Side-chain substitutions in a nanobody designed against GcvH

The target was the glycine cleavage system protein GcvH from a Clostridiaceae bacterium.

Target sequence: MAIVKEDLLYTRSHEWVRFADGLATIGITDYARNELGELVFAEAVSSGRRVVPGQSVGAIESVKVAADILSPLTGEIVESRTEIGDELDQLTADPYAVWFVVIRPDHLSELDDLMDAAAYEDFCASEG

Starting nanobody, numbered sequentially along the chain: QVQLVESGGGLVQAGGSLRLSCAASGRTDIISRMGWFRQAPGKERESVAAIYLYLRSPHYADSVKGRFTISRDNSKNTVYLQMNSLKPEDTAVYYCAAILPAKFREAGEYDYWGQGTQVTVSS

The predicted pose of the binder on its target:
């Protein structure tokens, strides 16, 4: 049973977003972690890079499945979790504790397009 | 749409070096990963090397580790494969491939492919 945190925002591509102090922290949801299975690779895009919605901010792979971590926002990556490739066990245990990047958004209105926890739970239930 | 064009193939003696190029055009701003594959006559196509365009860690097949290096020049939308210490077993058509960002897909699946470039390594 996938865990959904009440105080986060969510994307249709299964990223969680924590917005605080003008910054957006991005990771993968427990649903996404369950879909991947046994993880073998993760890496976050370096800080200083600018992104728009739909661009990759990192990658994660299991034996069978590969996934990009997609930015929901236009902005600059101001922090990157460069050690994430050494933390696959921690990422498996709690994907909400192991973020990929922190983005400084250019347009806060882009957050309005994201789902709250209840909407995300409904979305996951409708995806089979 | 993305188009990929390989170049740099040719005939080289064993022990020699060759550098392949893959130039991408079209919607290149959204490519997340590019890779090189090869196919020898009568064999299945196999992965050789791959790189996420915005990450540091390239991937290599065991058979080419230490001899081949994948790199990128994002200003030219081009990925390179530097092939050193070539062996006759490296003879194949080399294909460039690219993938757009996506959630869950099978590892090794690529969306766009070039036409290929022949590499022949003589004894």

All structures and outcomes described here were computed rather than measured, and remain unverified predictions.

The first trial was Arg56Leu in the nanobody's CDR2, where the arginine's backbone hydrogen-bonded to target Glu43. Set against the parent sequence, the best design so far, the variant was predicted to be an equivalent binder. Leucine kept the bond, and the nanobody's Phe104 gained a backbone bond with target Ala66. A main-chain contact probably depended little on the side chain. The parent was retained.

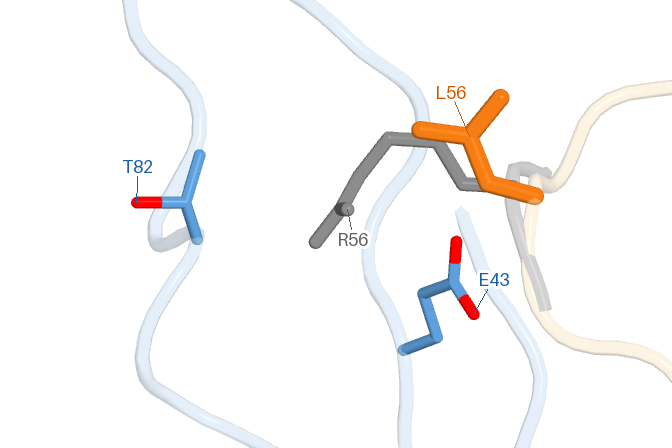
Arg56Leu beside target Glu43 and Thr82, with the old side chain gray, the new one orange and target residues blue. In every panel, a dashed line is a polar contact in that particular model; a bond that most other predictions lack is treated as absent in the text.

Next came Ser57Ala. This CDR2 serine packed against target Phe41 and bonded to target Glu43 through both backbone and side chain. Predicted binding moved downward, and the substitution was dropped. No reliable pose emerged, but alanine lacks the hydroxyl that probably helped hold the loop to the carboxylate.

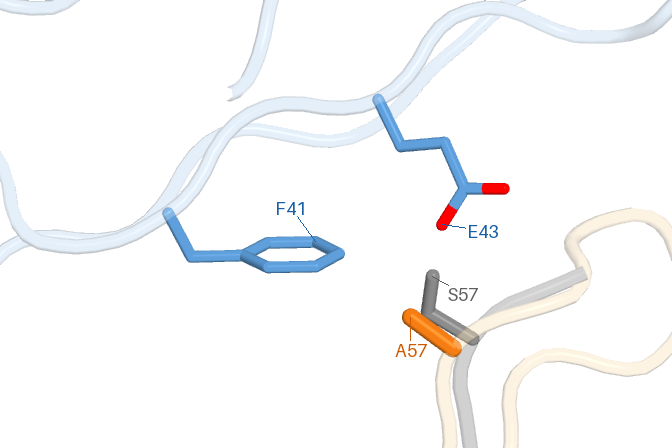
Ser57Ala with target Phe41 and Glu43.

Leu55Ala shortened a CDR2 side chain that rested on target Phe41, Glu43, Ala44 and Val45. The variant behaved in the model as a severely compromised binder and was discarded. Its placement was uncertain; a methyl group presumably covered too little of this surface.

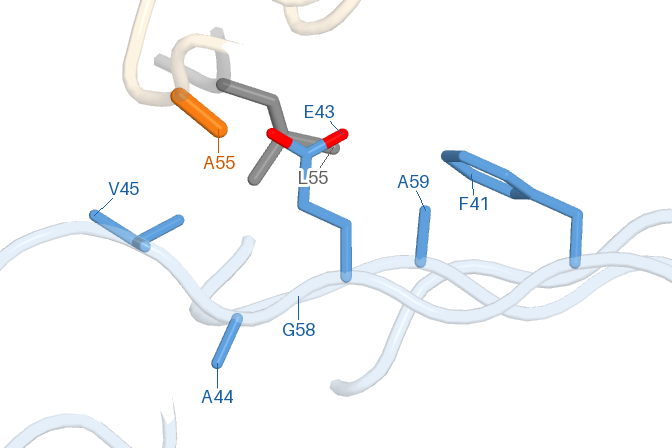
Leu55Ala with target Phe41, Glu43, Ala44 and Val45.

In CDR3, Pro101 packed against target Asp68. When Pro101Asn was introduced, predicted binding improved greatly. Asparagine kept that contact, reached target Leu70 and hydrogen-bonded to the backbone of target Gly54, although the nanobody's His59 left target Phe41. An amide can donate hydrogen bonds where proline cannot, which may explain the gain. This variant became the parent sequence.

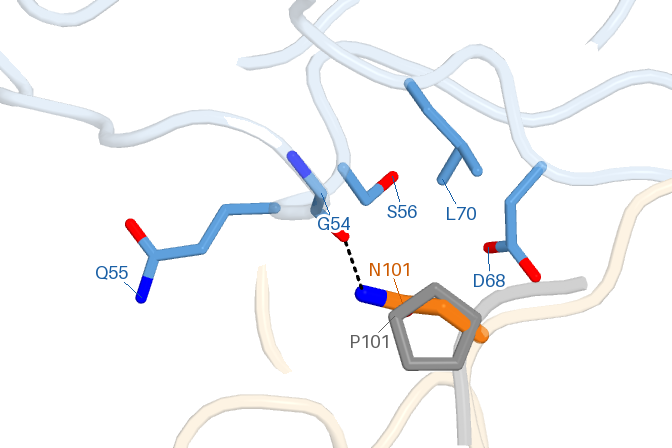
Pro101Asn with target Gly54, Asp68 and Leu70.

Tyr52Arg replaced a CDR2 ring that lay on target Phe41, Ala59 and Glu61 and hydrogen-bonded to that glutamate. The variant was predicted to be a far weaker binder and was set aside. No dependable pose was found. Arginine might have paired with the glutamate, but apparently could not replace the ring's packing.

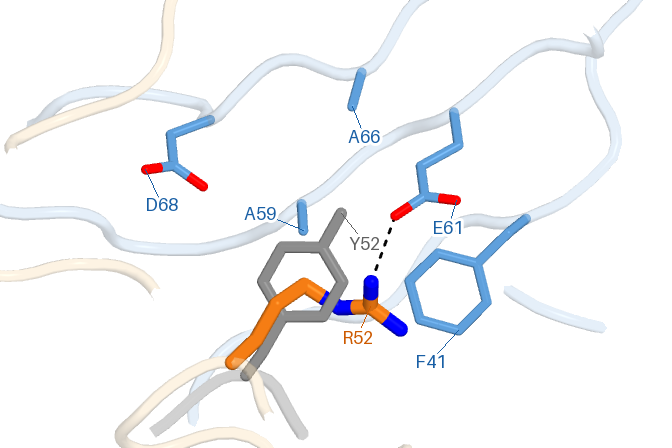
Tyr52Arg with target Phe41, Ala59 and Glu61.

The next trial was Phe104Ile in CDR3. The phenylalanine nestled among target His14, Ala32, Glu35, Leu36, Val65 and Ala67. Computed binding fell steeply, so the parent stood. Isoleucine retained only Val65, and the nanobody's Asp29 lost a backbone bond to target Gln55. Although hydrophobic, the shorter, branched side chain seemed unable to fill the pocket.

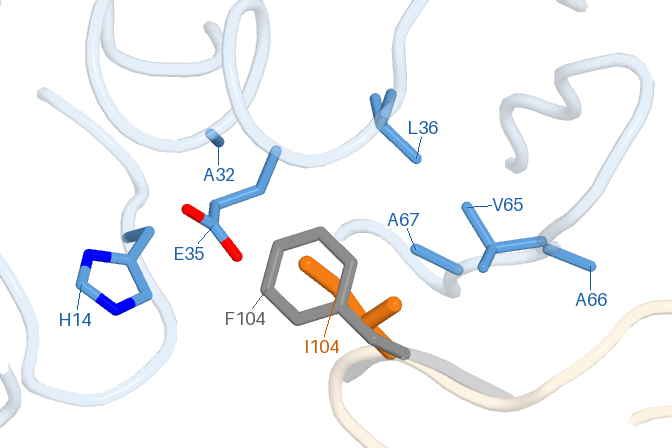
Phe104Ile with target His14, Ala32, Glu35, Leu36, Val65 and Ala67.

Ala107Leu enlarged a CDR3 residue that touched target Lys64 and shared a backbone hydrogen bond with it. The variant behaved computationally as an improved binder. Leucine preserved both interactions and also packed against target Glu61, Val65 and Ala66, probably burying surface beyond alanine's reach. The substitution joined Asn101 in the parent sequence.

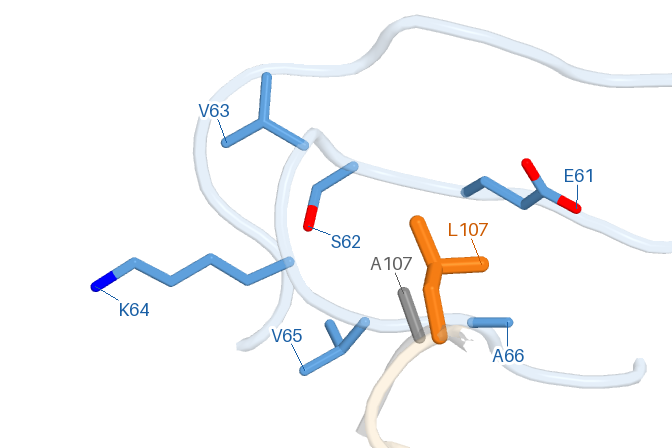
Ala107Leu with target Glu61, Lys64, Val65 and Ala66.

Lys103 of CDR3 packed on target Ser13, bonded to the backbones of target Ser13 and Asp68, and formed a salt bridge with target Glu15. When Lys103Leu was introduced, predicted binding held steady. Only the Ser13 packing survived, suggesting that the polar contacts had barely repaid the cost of displacing water. The parent was unchanged.

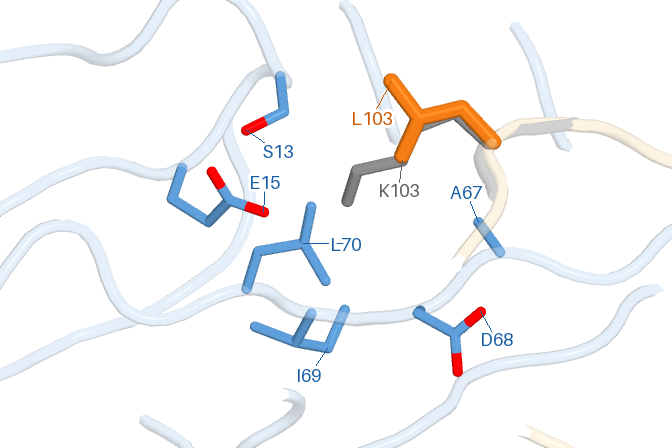
Lys103Leu with target Ser13, Glu15 and Asp68.

The following trial combined Ser57Gly, Lys103Leu and Glu106Tyr. Ser57 contacted target Phe41 and Glu43, Lys103 held the partners just described, and Glu106 in CDR3 grazed target Lys64 and Val65. The variant was predicted to bind far more weakly than the parent and was not kept. Leu103 packed on target Ser13 and His14, and Tyr106 on Val65, but Gly57 hardly reached Glu43, and the nanobody's Leu55 slipped off Phe41. The serine's loss was a plausible cause, though this trial could not separate the substitutions.

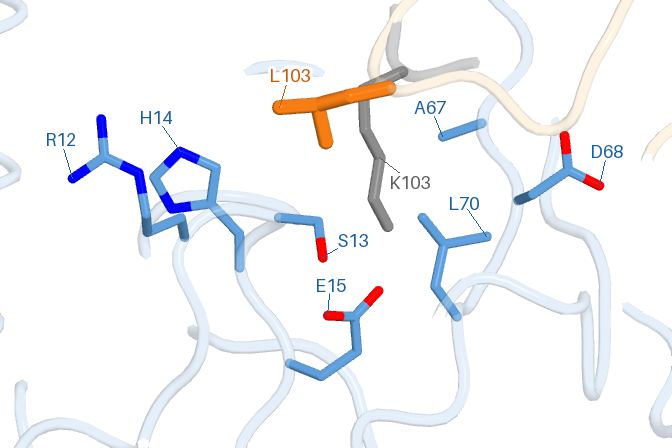
Lys103Leu, one of the combined substitutions, with target Ser13, His14 and Glu15.

Tyr52Pro exchanged the tyrosine on target Phe41, Ala59 and Glu61 for a compact, rigid residue. The direction of predicted binding was sharply downward, and the parent remained. As with arginine, no credible pose resulted. Both replacements removed the aromatic ring and hydroxyl, and proline may also have distorted the backbone.

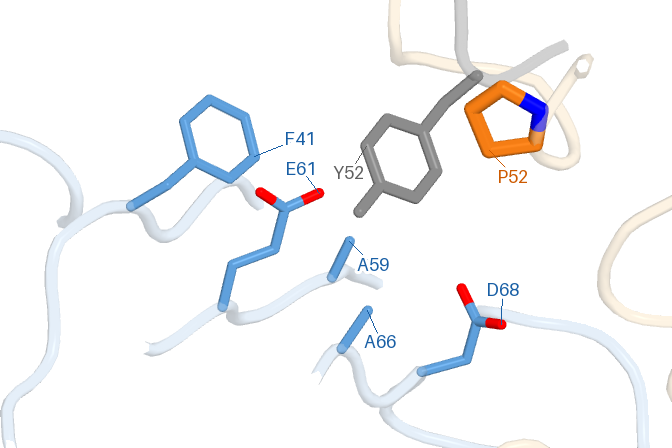
Tyr52Pro with target Phe41, Ala59 and Glu61.

Ser57Gly was then tested alone, removing the side chain that met target Phe41 and bonded to Glu43. The modelled variant was a badly compromised binder and was rejected. Glycine only brushed Glu43, and this substitution was evidently enough to account for the earlier combination's decline. Together with alanine, it pointed to a need for the hydroxyl, with glycine's flexibility perhaps adding to the cost.

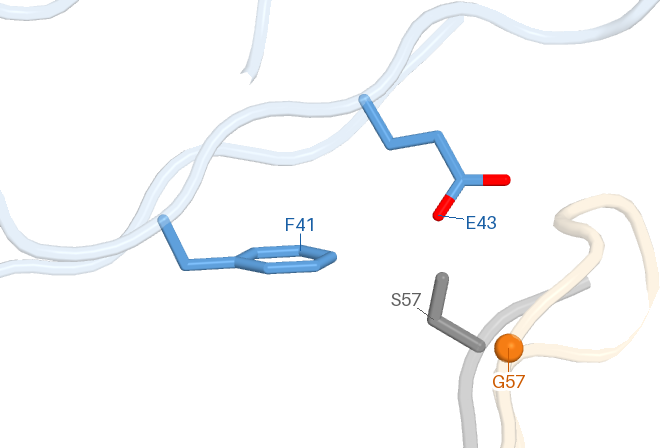
Ser57Gly with target Phe41 and Glu43.

Phe104 in the current parent packed against target His14, Ala32, Glu35, Leu36 and Ala67, and made a backbone bond with Ala66. With Phe104Asp, predicted binding declined drastically, so phenylalanine stayed. The variant could not be placed with confidence. Like isoleucine, aspartate probably underfilled the pocket, and it would also bring negative charge near target Glu35.

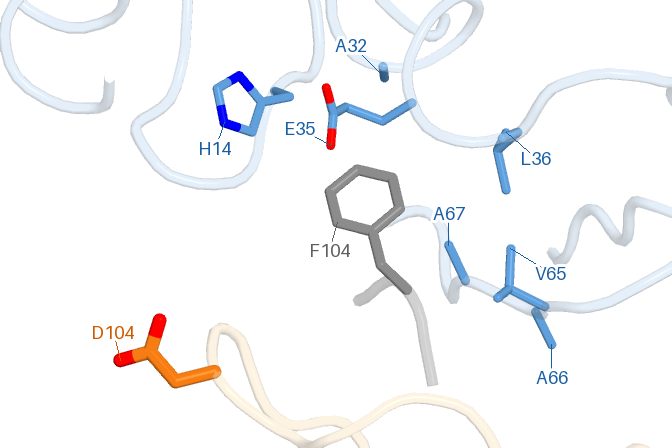
Phe104Asp laid onto the parent's pose, with target His14, Ala32, Glu35, Leu36 and Ala67.

Another trial joined Pro58Ala with Lys103Leu and Glu106Tyr. Pro58 in CDR2 had no stable target contact, Lys103 engaged target Ser13, Glu15 and Asp68, and Glu106 skimmed target Lys64 and Val65. This variant was predicted to be a stronger binder and became the parent sequence. Ala58 still made no lasting contact, Leu103 rested on Ser13, and Tyr106 packed on Lys64 and Val65. Elsewhere, the nanobody's Asp29 gained a bond to target Gln55, while its Leu55 left target Phe41. Tyrosine's broader surface or a freer CDR2 backbone may have helped, but neither was tested alone.

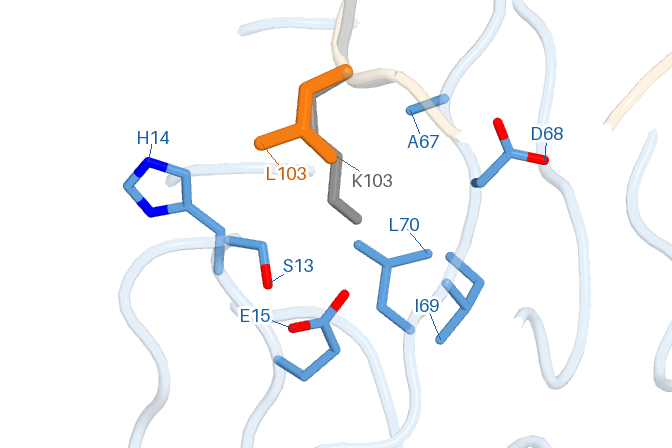
Lys103Leu, from this combination, with target Ser13, Glu15 and Asp68.

Arg105Trp altered a CDR3 residue that bonded to target Ala66, backbone to backbone. Predicted binding went down, and the substitution was not adopted. Tryptophan kept the bond and packed on target Ala66, Ala67 and Asp68, while the nanobody's Arg33 gained a salt bridge with target Glu61. However, Phe104 lost its contacts with target His14 and Ala66, and Asp29 its bond to target Gln55. The bulky ring may have displaced its more valuable neighbor.

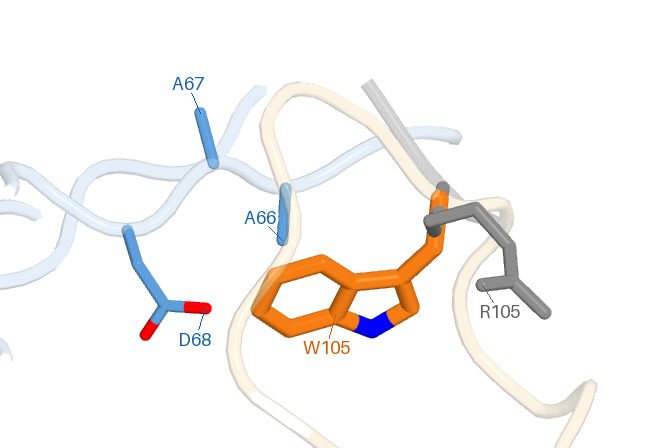
Arg105Trp with target Ala66, Ala67 and Asp68.

Tyr54Phe, Ala58Thr and Leu107Ala were introduced together. Tyr54 in CDR2 leaned on target Arg49, Ala58 had no regular partner, and Leu107 covered target Glu61, Lys64, Val65 and Ala66. The variant behaved as a much poorer binder in the prediction and was discarded. No trustworthy pose was available to explain this. Undoing the earlier gain at position 107 probably contributed, but the other substitutions could have too.

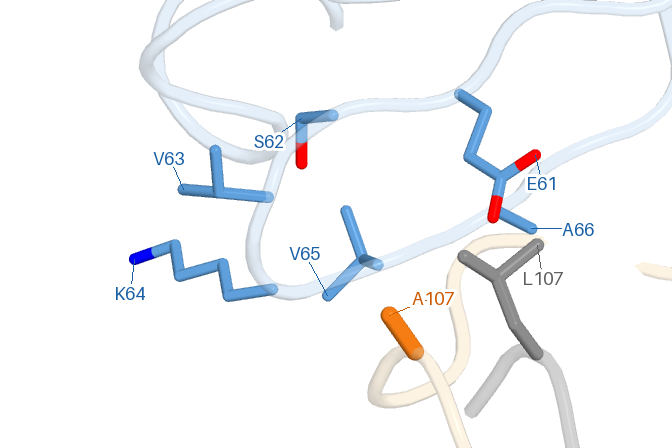
Leu107Ala, one of the combined substitutions, with target Glu61, Lys64, Val65 and Ala66.

The nanobody's Asn101 bonded to the backbone of target Gly54 and packed on target Asp68 and Leu70. When Asn101Pro restored the original residue, predicted binding declined, and asparagine was kept. Proline touched only Asp68. The nanobody's His59 regained target Phe41, but Asp29 and Phe104 lost target Gln55 and His14, respectively. The amide's reach and hydrogen bond thus appeared useful in this background too.

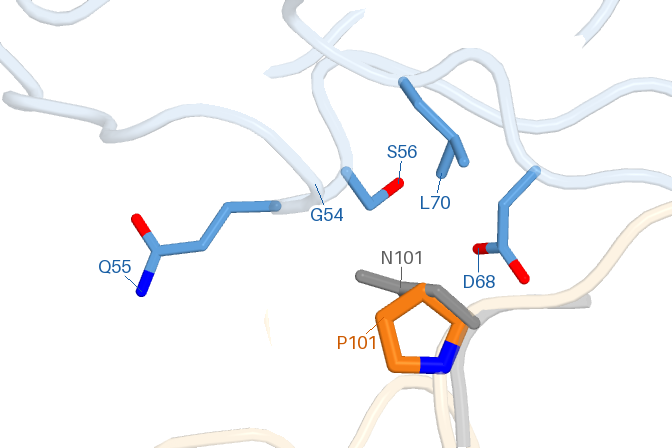
Asn101Pro with target Gly54, Asp68 and Leu70.

Leu55Tyr enlarged the CDR2 residue that now packed on target Glu43 and Val45. Compared with the parent, the variant was predicted to be a far weaker binder and was dropped. Its pose was unresolved. Since alanine had also fared badly, the site seemed to favor leucine's intermediate size and aliphatic shape.

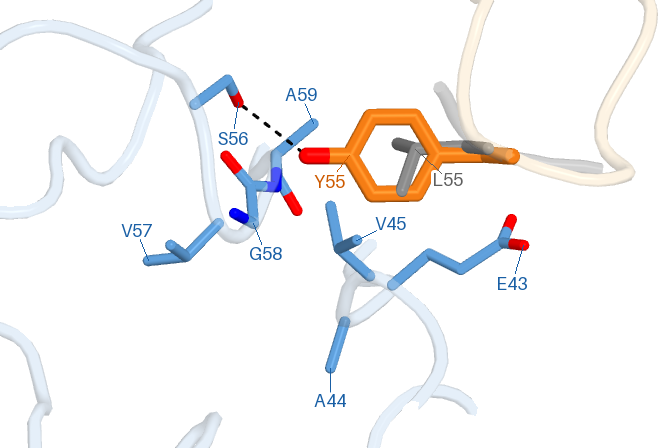
Leu55Tyr with target Glu43, Ala44 and Val45.

The best design overall carried Pro58Ala, Pro101Asn, Lys103Leu, Glu106Tyr and Ala107Leu. Its interface was modelled with confidence, and it was predicted to bind far better than the starting nanobody.

Final sequence: QVQLVESGGGLVQAGGSLRLSCAASGRTDIISRMGWFRQAPGKERESVAAIYLYLRSAHYADSVKGRFTISRDNSKNTVYLQMNSLKPEDTAVYYCAAILNALFRYLGEYDYWGQGTQVTVSS

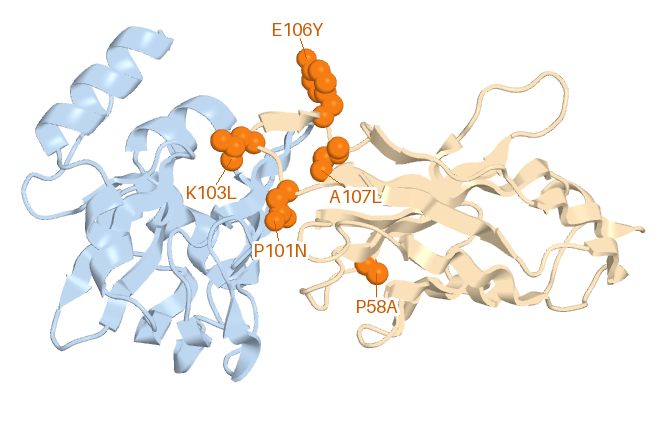
The final complex, with the target pale blue, the nanobody pale orange and side chains differing from the start shown as orange spheres.

The predictions favored a binder that held GcvH with both CDR2 and CDR3. In CDR2, they called for tyrosine at 52 over target Phe41 and Glu61, leucine at 55 against target Val45, and a serine hydroxyl at 57 for target Glu43. In CDR3, they favored backbone bonds along target Lys64 to Asp68, phenylalanine at 104 in the pocket by target His14 and Leu36, asparagine at 101 reaching target Gly54, and leucine at 107 for added packing. Positions 56 and 103 tolerated leucine in place of a positive charge, while Ala58 and Tyr106 were supported only in combination. The changes to avoid were shrinking or charging Phe104, replacing the Tyr52 ring, removing the Ser57 hydroxyl, making Leu55 much smaller or larger, restoring proline at 101, and placing a bulky ring at 105.